# Fitting a nanobody to a phage head-tail joining protein

This site on a phage head-tail joining protein from Oxalobacter posed a problem of mixed chemistry. Its helices, strands and loops placed aromatic and aliphatic side chains among arginines, glutamates and a lysine, so a nanobody had to cover nonpolar surface while accommodating charges of both signs. All the structures and outcomes below came from model predictions, and none from experiment.

Target sequence: MAFTVEQFNAVEKALANGLLEVDYGGKRVRYRSMDELLRVRNLMRSELTASGLISGGNSNRGPAALAIFSRD

Starting nanobody: QVQLVESGGGLVQAGGSLRLSCTASGRTFRIFYMAWFRQAPGKERDRVSAIDTYDGETWYHDSVKGRFTISRDNAKNTVYLQMNSLKPEDTAVYYCAAASVFSGDSSSDYDYWGQGTQVTVSS

Predicted structure:
Amino acid sequence: MAFTVEQFNAVEKALANGLLEVDYGGKRVRYRSMDELLRVRNLMRSELTASGLISGGNSNRGPAALAIFSRD
Amino acid sequence: QVQLVESGGGLVQAGGSLRLSCTASGRTFRIFYMAWFRQAPGKERDRVSAIDTYDGETWYHDSVKGRFTISRDNAKNTVYLQMNSLKPEDTAVYYCAAASVFSGDSSSDYDYWGQGTQVTVSS
């Protein structure tokens, strides 16, 4: 049940475009509100940051940190 | 991870009531959506009801709307399914399911499952 970077990127893409619909690898999901989508995004970010797959905090530190953990 | 435990199933006469409970344990902060599914012999596992554990929004299958009520007690990490006016066609194994990403209508959309509890409605 671990979140993937691909799921997180899909959510980030929808948010960047102001959309409520997220494409999770061919499965299209429509959220009821931006508050719902942000809640899901925040959980994904927290879990992926804690596991070292993405950068911590409110900023993305870049692919290098993600790539290091992804090779493990 | 997350464990789900159902209780409250049993044998009941048509027209009767049962209340199912599902208690989550483990890393429960990950759970935004919970649902009840049911599976009768020879049928697919179908979603009966669902709840967003964060904002309380609910969904009901048309066949149970008005008779079943899903509710939550976040302090106890528990969701309930109050089943009233039970019919023989409600006979099934009822499963609690949980997800973090979205509230899907397919069993494949849920990451955590309970063991199931049998509900039998006699005529």
């Amino acid at each position: 049940m671990a979140f993937t970077v691909e799921q997180f990127n899909a959510v980030e893409k929808a948010l960047a475009n102001g959309l409520l619909e997220v494409d999770y690898g061919g499965k299209r999901v429509r959220y009821r509100s931006m508050d719902e989508l942000l809640r899901v995004r925040n959980l994904m970010r927290s879990e992926l940051t804690a596991s070292g797959l993405i950068s911590g905090g409110n900023s993305n530190r870049g692919p290098a940190a993600l790539a290091i953990f992804s090779r493990d | 991870q997350v464990q789900l435990v159902e209780s409250g199933g049993g044998l009941v006469q048509a027209g009767g009531s049962l209340r199912l409970s599902c208690t989550a344990s483990g890393r429960t902060f990950r759970i935004f959506y919970m649902a009840w599914f049911r599976q009768a012999p020879g049928k697919e596992r179908d979603r009966v009801s669902a709840i967003d554990t964060y904002d309380g929004e609910t969904w009901y299958h048309d066949s149970v709307k008005g008779r079943f009520t899903i509710s939550r007690d976040n302090a106890k990490n528990t969701v309930y399914l109050q089943m009233n006016s039970l019919k023989p066609e409600d006979t099934a194994v009822y499963y609690c399911a949980a997800a973090s990403v979205f509230s899907g209508d397919s069993s494949s959309d849920y990451d955590y499952w309970g063991q199931g509890t049998q509900v039998t409605v006699s005529s």

Numbering runs sequentially along each chain rather than following an antibody scheme. Each variant was built on the best design so far and compared with it.

## 1. S100D and F102H

In the binder's CDR3, S100 rested against target F3, and F102 lay across target K27, V29 and Y31. With S100D and F102H together, predicted binding was much weaker, and the starting design was kept. The complex could not be modelled reliably. Both substitutions brought more polarity to a largely nonpolar surface, a plausible cost that could not be assigned to either alone.

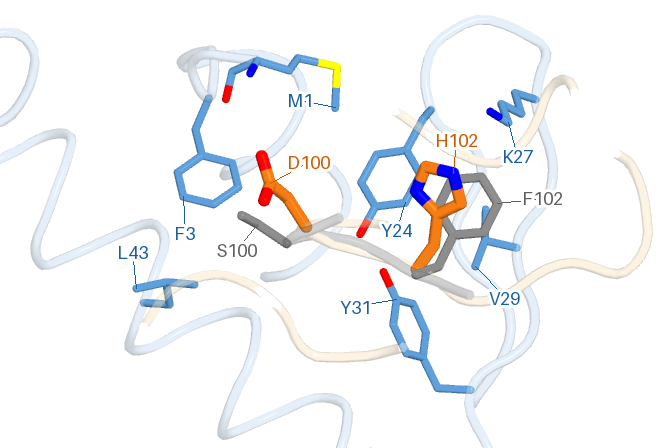
S100D and F102H near target F3, K27, V29 and Y31, with old side chains in gray, new ones in orange and target residues in blue. Each close-up shows one of several predicted models, with close polar atoms joined by dashes; the text counts only contacts that most of the models share.

## 2. Y33W

Binder Y33, in CDR1, lay against target E36 and hydrogen-bonded to E36 and R39. Y33W scored far below the starting design and was dropped. No dependable pose emerged, but the indole was probably too bulky here, and it lacked the hydroxyl with which tyrosine can engage charged neighbours.

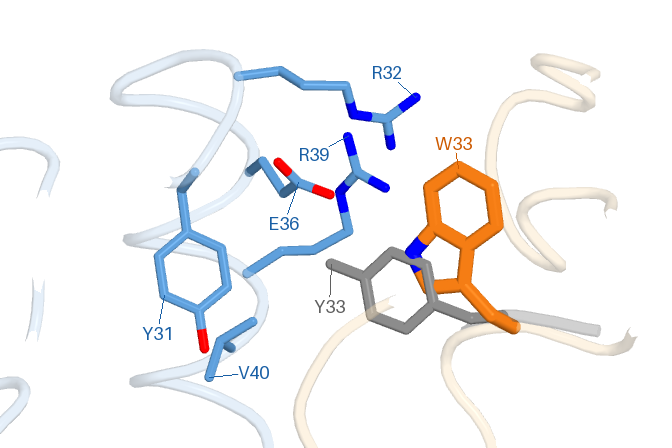
Y33W beside target E36, R39 and V40.

## 3. F32N and Y54G

Binder F32 covered R39, V40 and L43 on a target helix, while Y54 in CDR2 leaned on the same arginine. F32N and Y54G removed both rings. The modelled interaction got stronger, and this became the best design so far.

N32 hydrogen-bonded to target R39, which G54 only grazed. Binder Y33 lost its bond to R39 but gained contact with target V40, and binder R30 let go of the target M1 backbone. The arginine may have preferred a compact polar partner to flanking rings, although the credit belonged to the pair.

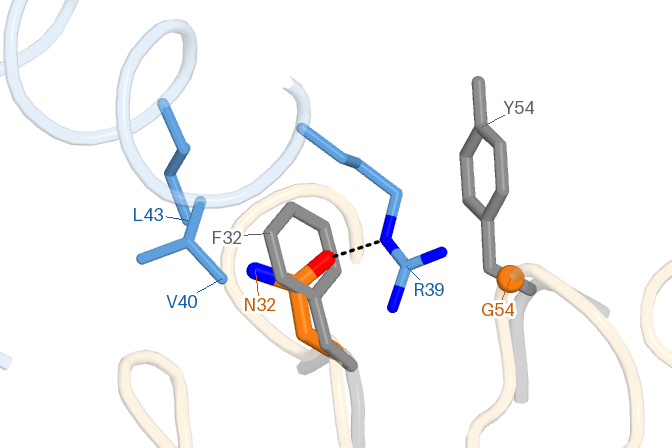
F32N and Y54G around target R39, V40 and L43.

## 4. D109W

D109 in the binder's CDR3 formed a salt bridge with target K27. On its own, D109W was predicted to be very harmful, and the aspartate stayed. The variant had no trustworthy placement on the target. Losing the lysine's counter-charge, adding a large ring, or both could account for this.

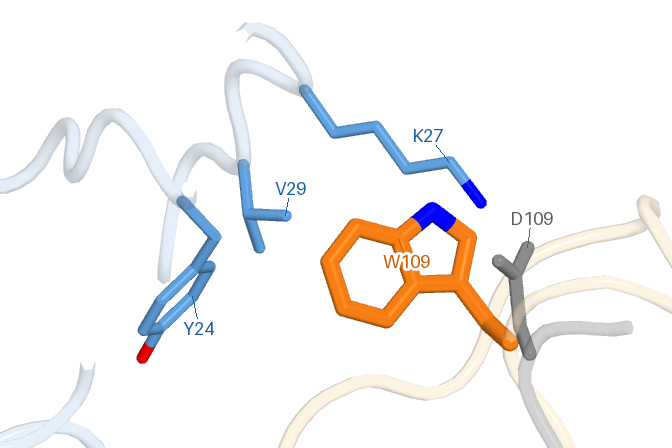
D109W near target Y24, K27 and V29.

## 5. V101W

Binder V101 nestled among target F3, Y24 and M44, with its backbone hydrogen-bonded to target Y31. V101W was inferior by the score and was not kept. Tryptophan preserved the backbone bond and the Y24 contact but lost F3 and M44, while binder W59 picked up target R32. The large, flat ring apparently fitted this hydrophobic spot less well than valine.

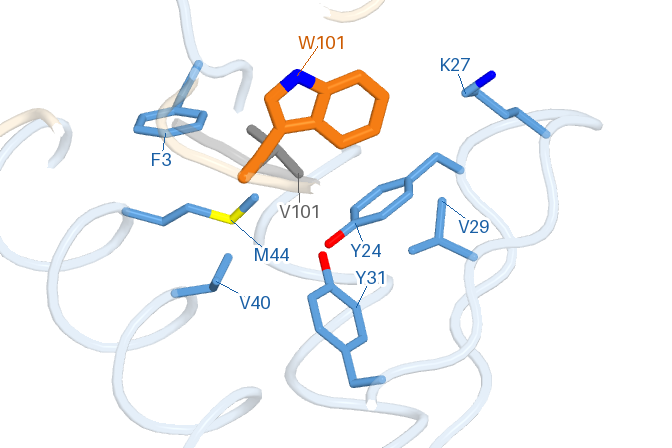
V101W among target F3, Y24, Y31 and M44.

## 6. F102N

In the best design so far, binder F102 spread over target Y24, K27, V29 and Y31. F102N weakened predicted binding, so phenylalanine remained. Asparagine reached only V29, and binder Y33 slipped off target V40. New contacts from binder W59 to target R32 and binder D111 to target M1 did not compensate. A small amide probably could not cover this broad patch.

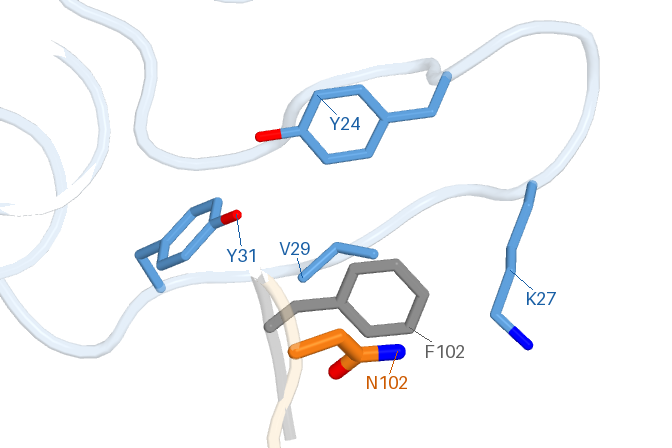
F102N facing target Y24, K27, V29 and Y31.

## 7. Y33F and Y112F

Y33F and Y112F each removed a hydroxyl from the binder. Y33 had hydrogen-bonded to target E36 and touched E36 and V40, whereas Y112 in CDR3 had no persistent partner. The variant scored well below the best design so far and was set aside. The nanobody adopted a different pose, in which neither phenylalanine held a steady contact. Loss of the E36 bond was the likelier cause, though Y112F could have contributed.

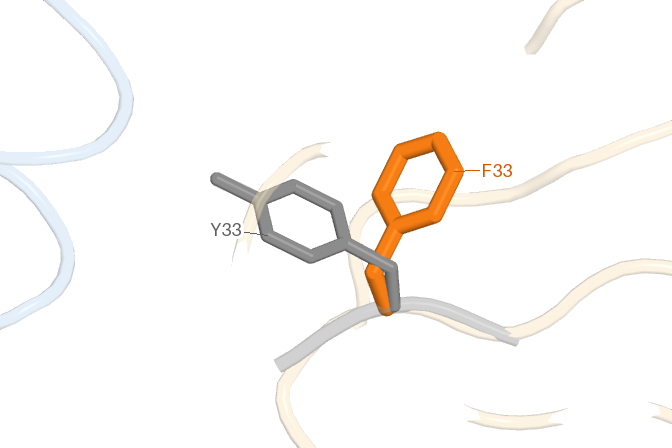
Y33F with the old binder superimposed on the new pose, where no target residue is near enough to draw.

## 8. D52H and S100T

D52 in the binder's CDR2 formed salt bridges with target R32 and R39, despite the like charge of target E36 nearby. Binder S100 touched target F3. Combining D52H with S100T made the modelled interaction much weaker, and neither was retained. The binding mode was uncertain. Histidine would be a poor replacement for a carboxylate between arginines, but threonine's extra methyl may also have mattered.

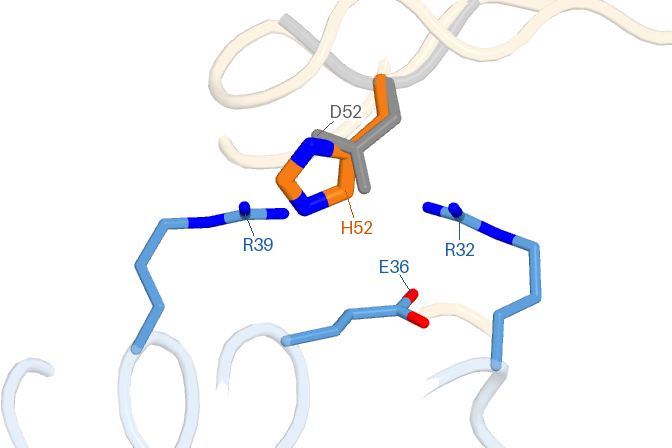
D52H near target R32, E36 and R39, with the variant superimposed on the earlier design's pose.

## 9. V101F

V101F put a phenyl ring where the binder's valine met target F3, Y24 and M44. Predicted binding fell sharply, and valine was kept. F101 held F3, M44 and the backbone bond to target Y31 but lost Y24. Binder Y33 also left target V40, while binder W59 gained target R32.

Neither aromatic reproduced valine's full set of contacts, suggesting that shape mattered here as well as hydrophobicity. The contacts did not explain why phenylalanine fared worse than tryptophan.

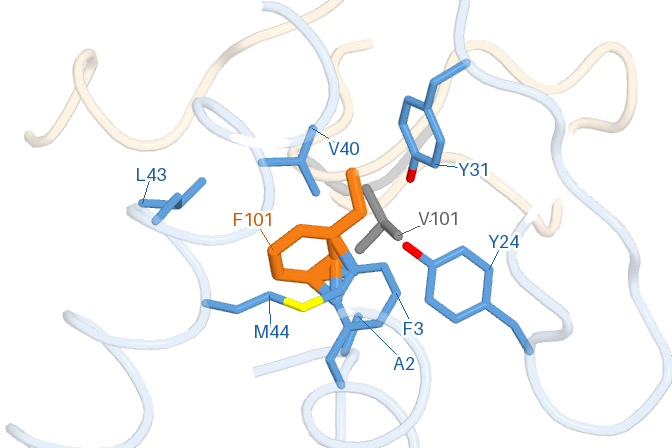
V101F among target F3, Y24, Y31 and M44.

## 10. G54D and D105A

Binder G54 only brushed target R39, and D105 in CDR3 made no lasting target contact. G54D with D105A was markedly inferior by the score and went no further. There was no reliable complex to inspect. An acid near R39 might look attractive, but it could have crowded the binder's acidic D52 and D55, or D105 might have supported its own loop.

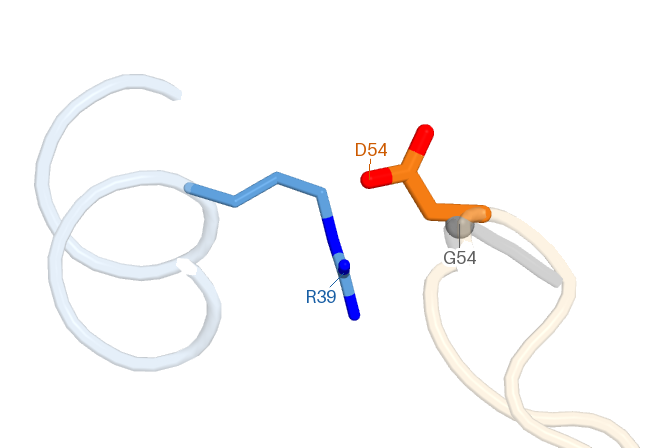
G54D beside target R39, with the variant superimposed on the earlier design's pose.

## 11. R30M

R30 in the binder's CDR1 lay against target E47 and formed a salt bridge with it. R30M was predicted to be helpful and, added to F32N and Y54G, gave the new best design so far.

Methionine stayed against E47 and also reached target F3, while binder R27 took over the salt bridge. The likely advantage was that a flexible nonpolar chain added hydrophobic contact without leaving the glutamate unpaired.

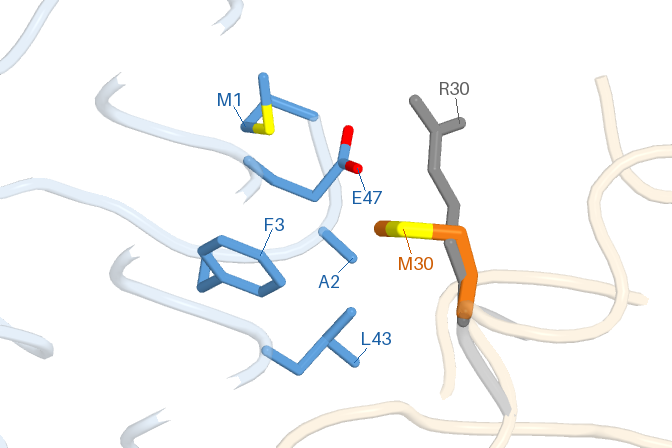
R30M near target F3, L43 and E47.

## 12. N32R and Y33L

Binder N32 and Y33 hydrogen-bonded to target R39 and E36, respectively, with the tyrosine also resting on E36. N32R with Y33L gave far weaker predicted binding and was discarded. No pose could be trusted. The new arginine would have faced a like charge in R39, and leucine could not hydrogen-bond through its side chain, so either might have been responsible.

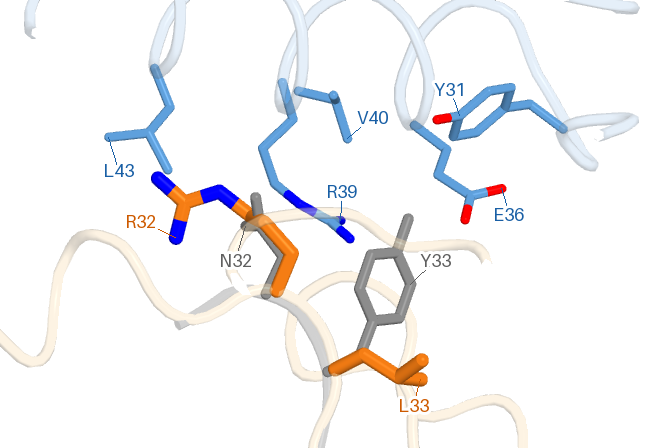
N32R and Y33L near target E36 and R39, with the variant superimposed on the earlier design's pose.

## 13. M30R and N32F

Binder M30 touched target F3 and E47, and N32 bonded to target R39. M30R and N32F restored the starting residues while leaving G54 in place. This variant scored far below the best design so far, so M30 and N32 stayed.

R30 regained target E47 and the M1 backbone, F32 again covered target R39, V40 and L43, and binder Y33 recovered its R39 bond. Binder D111 shifted from target A2 to M1. These contacts looked respectable and did not explain the size of the drop, but G54 evidently could not sustain the gains alone.

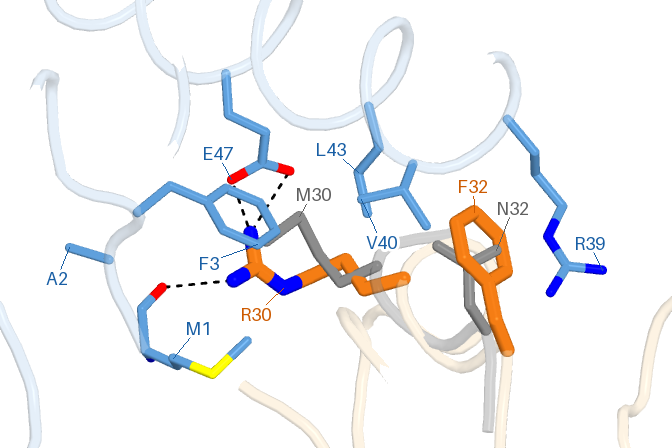
M30R and N32F near target M1, F3, R39, V40, L43 and E47.

## 14. F102L and Y112W

Binder F102 spanned target Y24, K27, V29 and Y31, while Y112 just skimmed target A2. Together, F102L and Y112W were predicted to be strongly harmful and were not carried forward. The placement of the nanobody was unresolved. Leucine may have lacked the flat face needed to cover that patch, although the added bulk at 112 was another suspect.

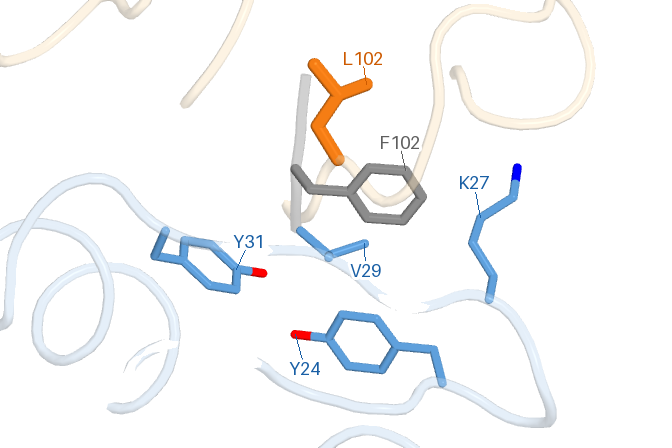
F102L near target Y24, K27, V29 and Y31, with the variant superimposed on the earlier design's pose.

## 15. M30S and D52E

M30S shortened the binder side chain touching target F3 and E47, and D52E lengthened the acid bridging target R32 and R39. The modelled interaction weakened greatly, and both were dropped.

S30 touched only target L43. E52 kept R32 and remained close to target E36 but lost R39, as did binder N32. Reach therefore seemed to matter as well as charge at 52, though the loss of methionine's contacts could share the blame.

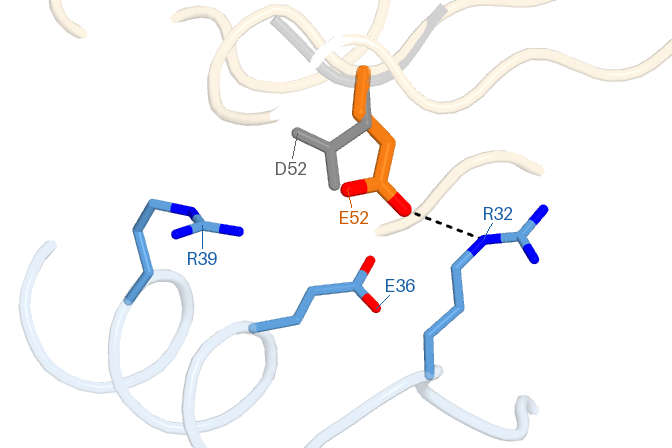
D52E among target R32, E36 and R39.

## 16. N32F and S100V

N32F replaced the binder amide bonded to target R39, and S100V replaced the serine against target F3. The pair was far inferior by the score, leaving the best design so far unchanged. The model offered no convincing pose. Phenylalanine would forfeit the hydrogen bond, and valine's branching might have crowded the loop, but their effects could not be separated.

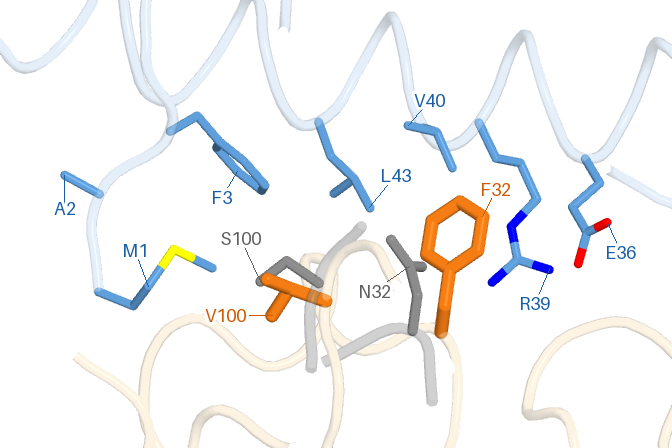
N32F and S100V near target F3, R39, V40 and L43.

## The resulting design

The best design overall was variant 11, carrying R30M, F32N and Y54G. Its interface was modelled with confidence, and its predicted binding was much stronger than that of the starting nanobody.

Final sequence: QVQLVESGGGLVQAGGSLRLSCTASGRTFMINYMAWFRQAPGKERDRVSAIDTGDGETWYHDSVKGRFTISRDNAKNTVYLQMNSLKPEDTAVYYCAAASVFSGDSSSDYDYWGQGTQVTVSS

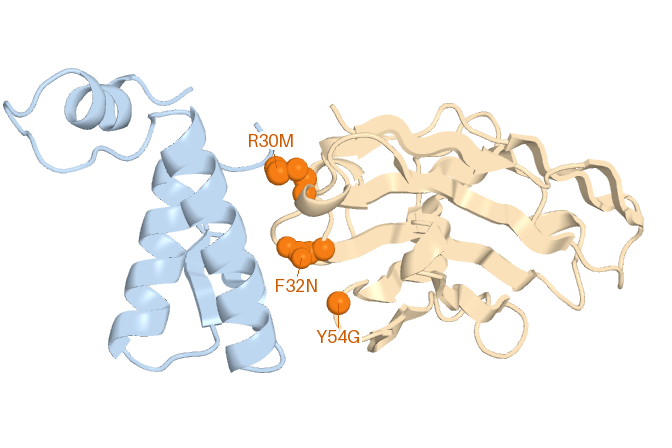
The final complex, with the target in pale blue, the binder in pale orange and side chains that differ from the start as orange spheres.

## What this target wants

On the target's nonpolar surface, the predictions favored a compact valine at binder 101 among F3, Y24 and M44, and a broad phenylalanine at 102 over Y24, K27, V29 and Y31. They preferred methionine at binder 30, against target F3 and E47, with binder R27 supplying the salt bridge.

For the charged surface, they favored aspartate at binder 52 between target R32 and R39, aspartate at 109 opposite target K27, and tyrosine at 33 bonded to target E36. Near target R39, binder N32 and G54 were preferred as a pair over the original aromatics.

The clearest things to avoid, each tested singly, were aromatics at binder 101, asparagine at 102, and tryptophan at 33 or 109. The predictions also leaned toward keeping serine at 100 and the exact aspartate at 52, but those positions were only changed alongside others, so that advice is less certain.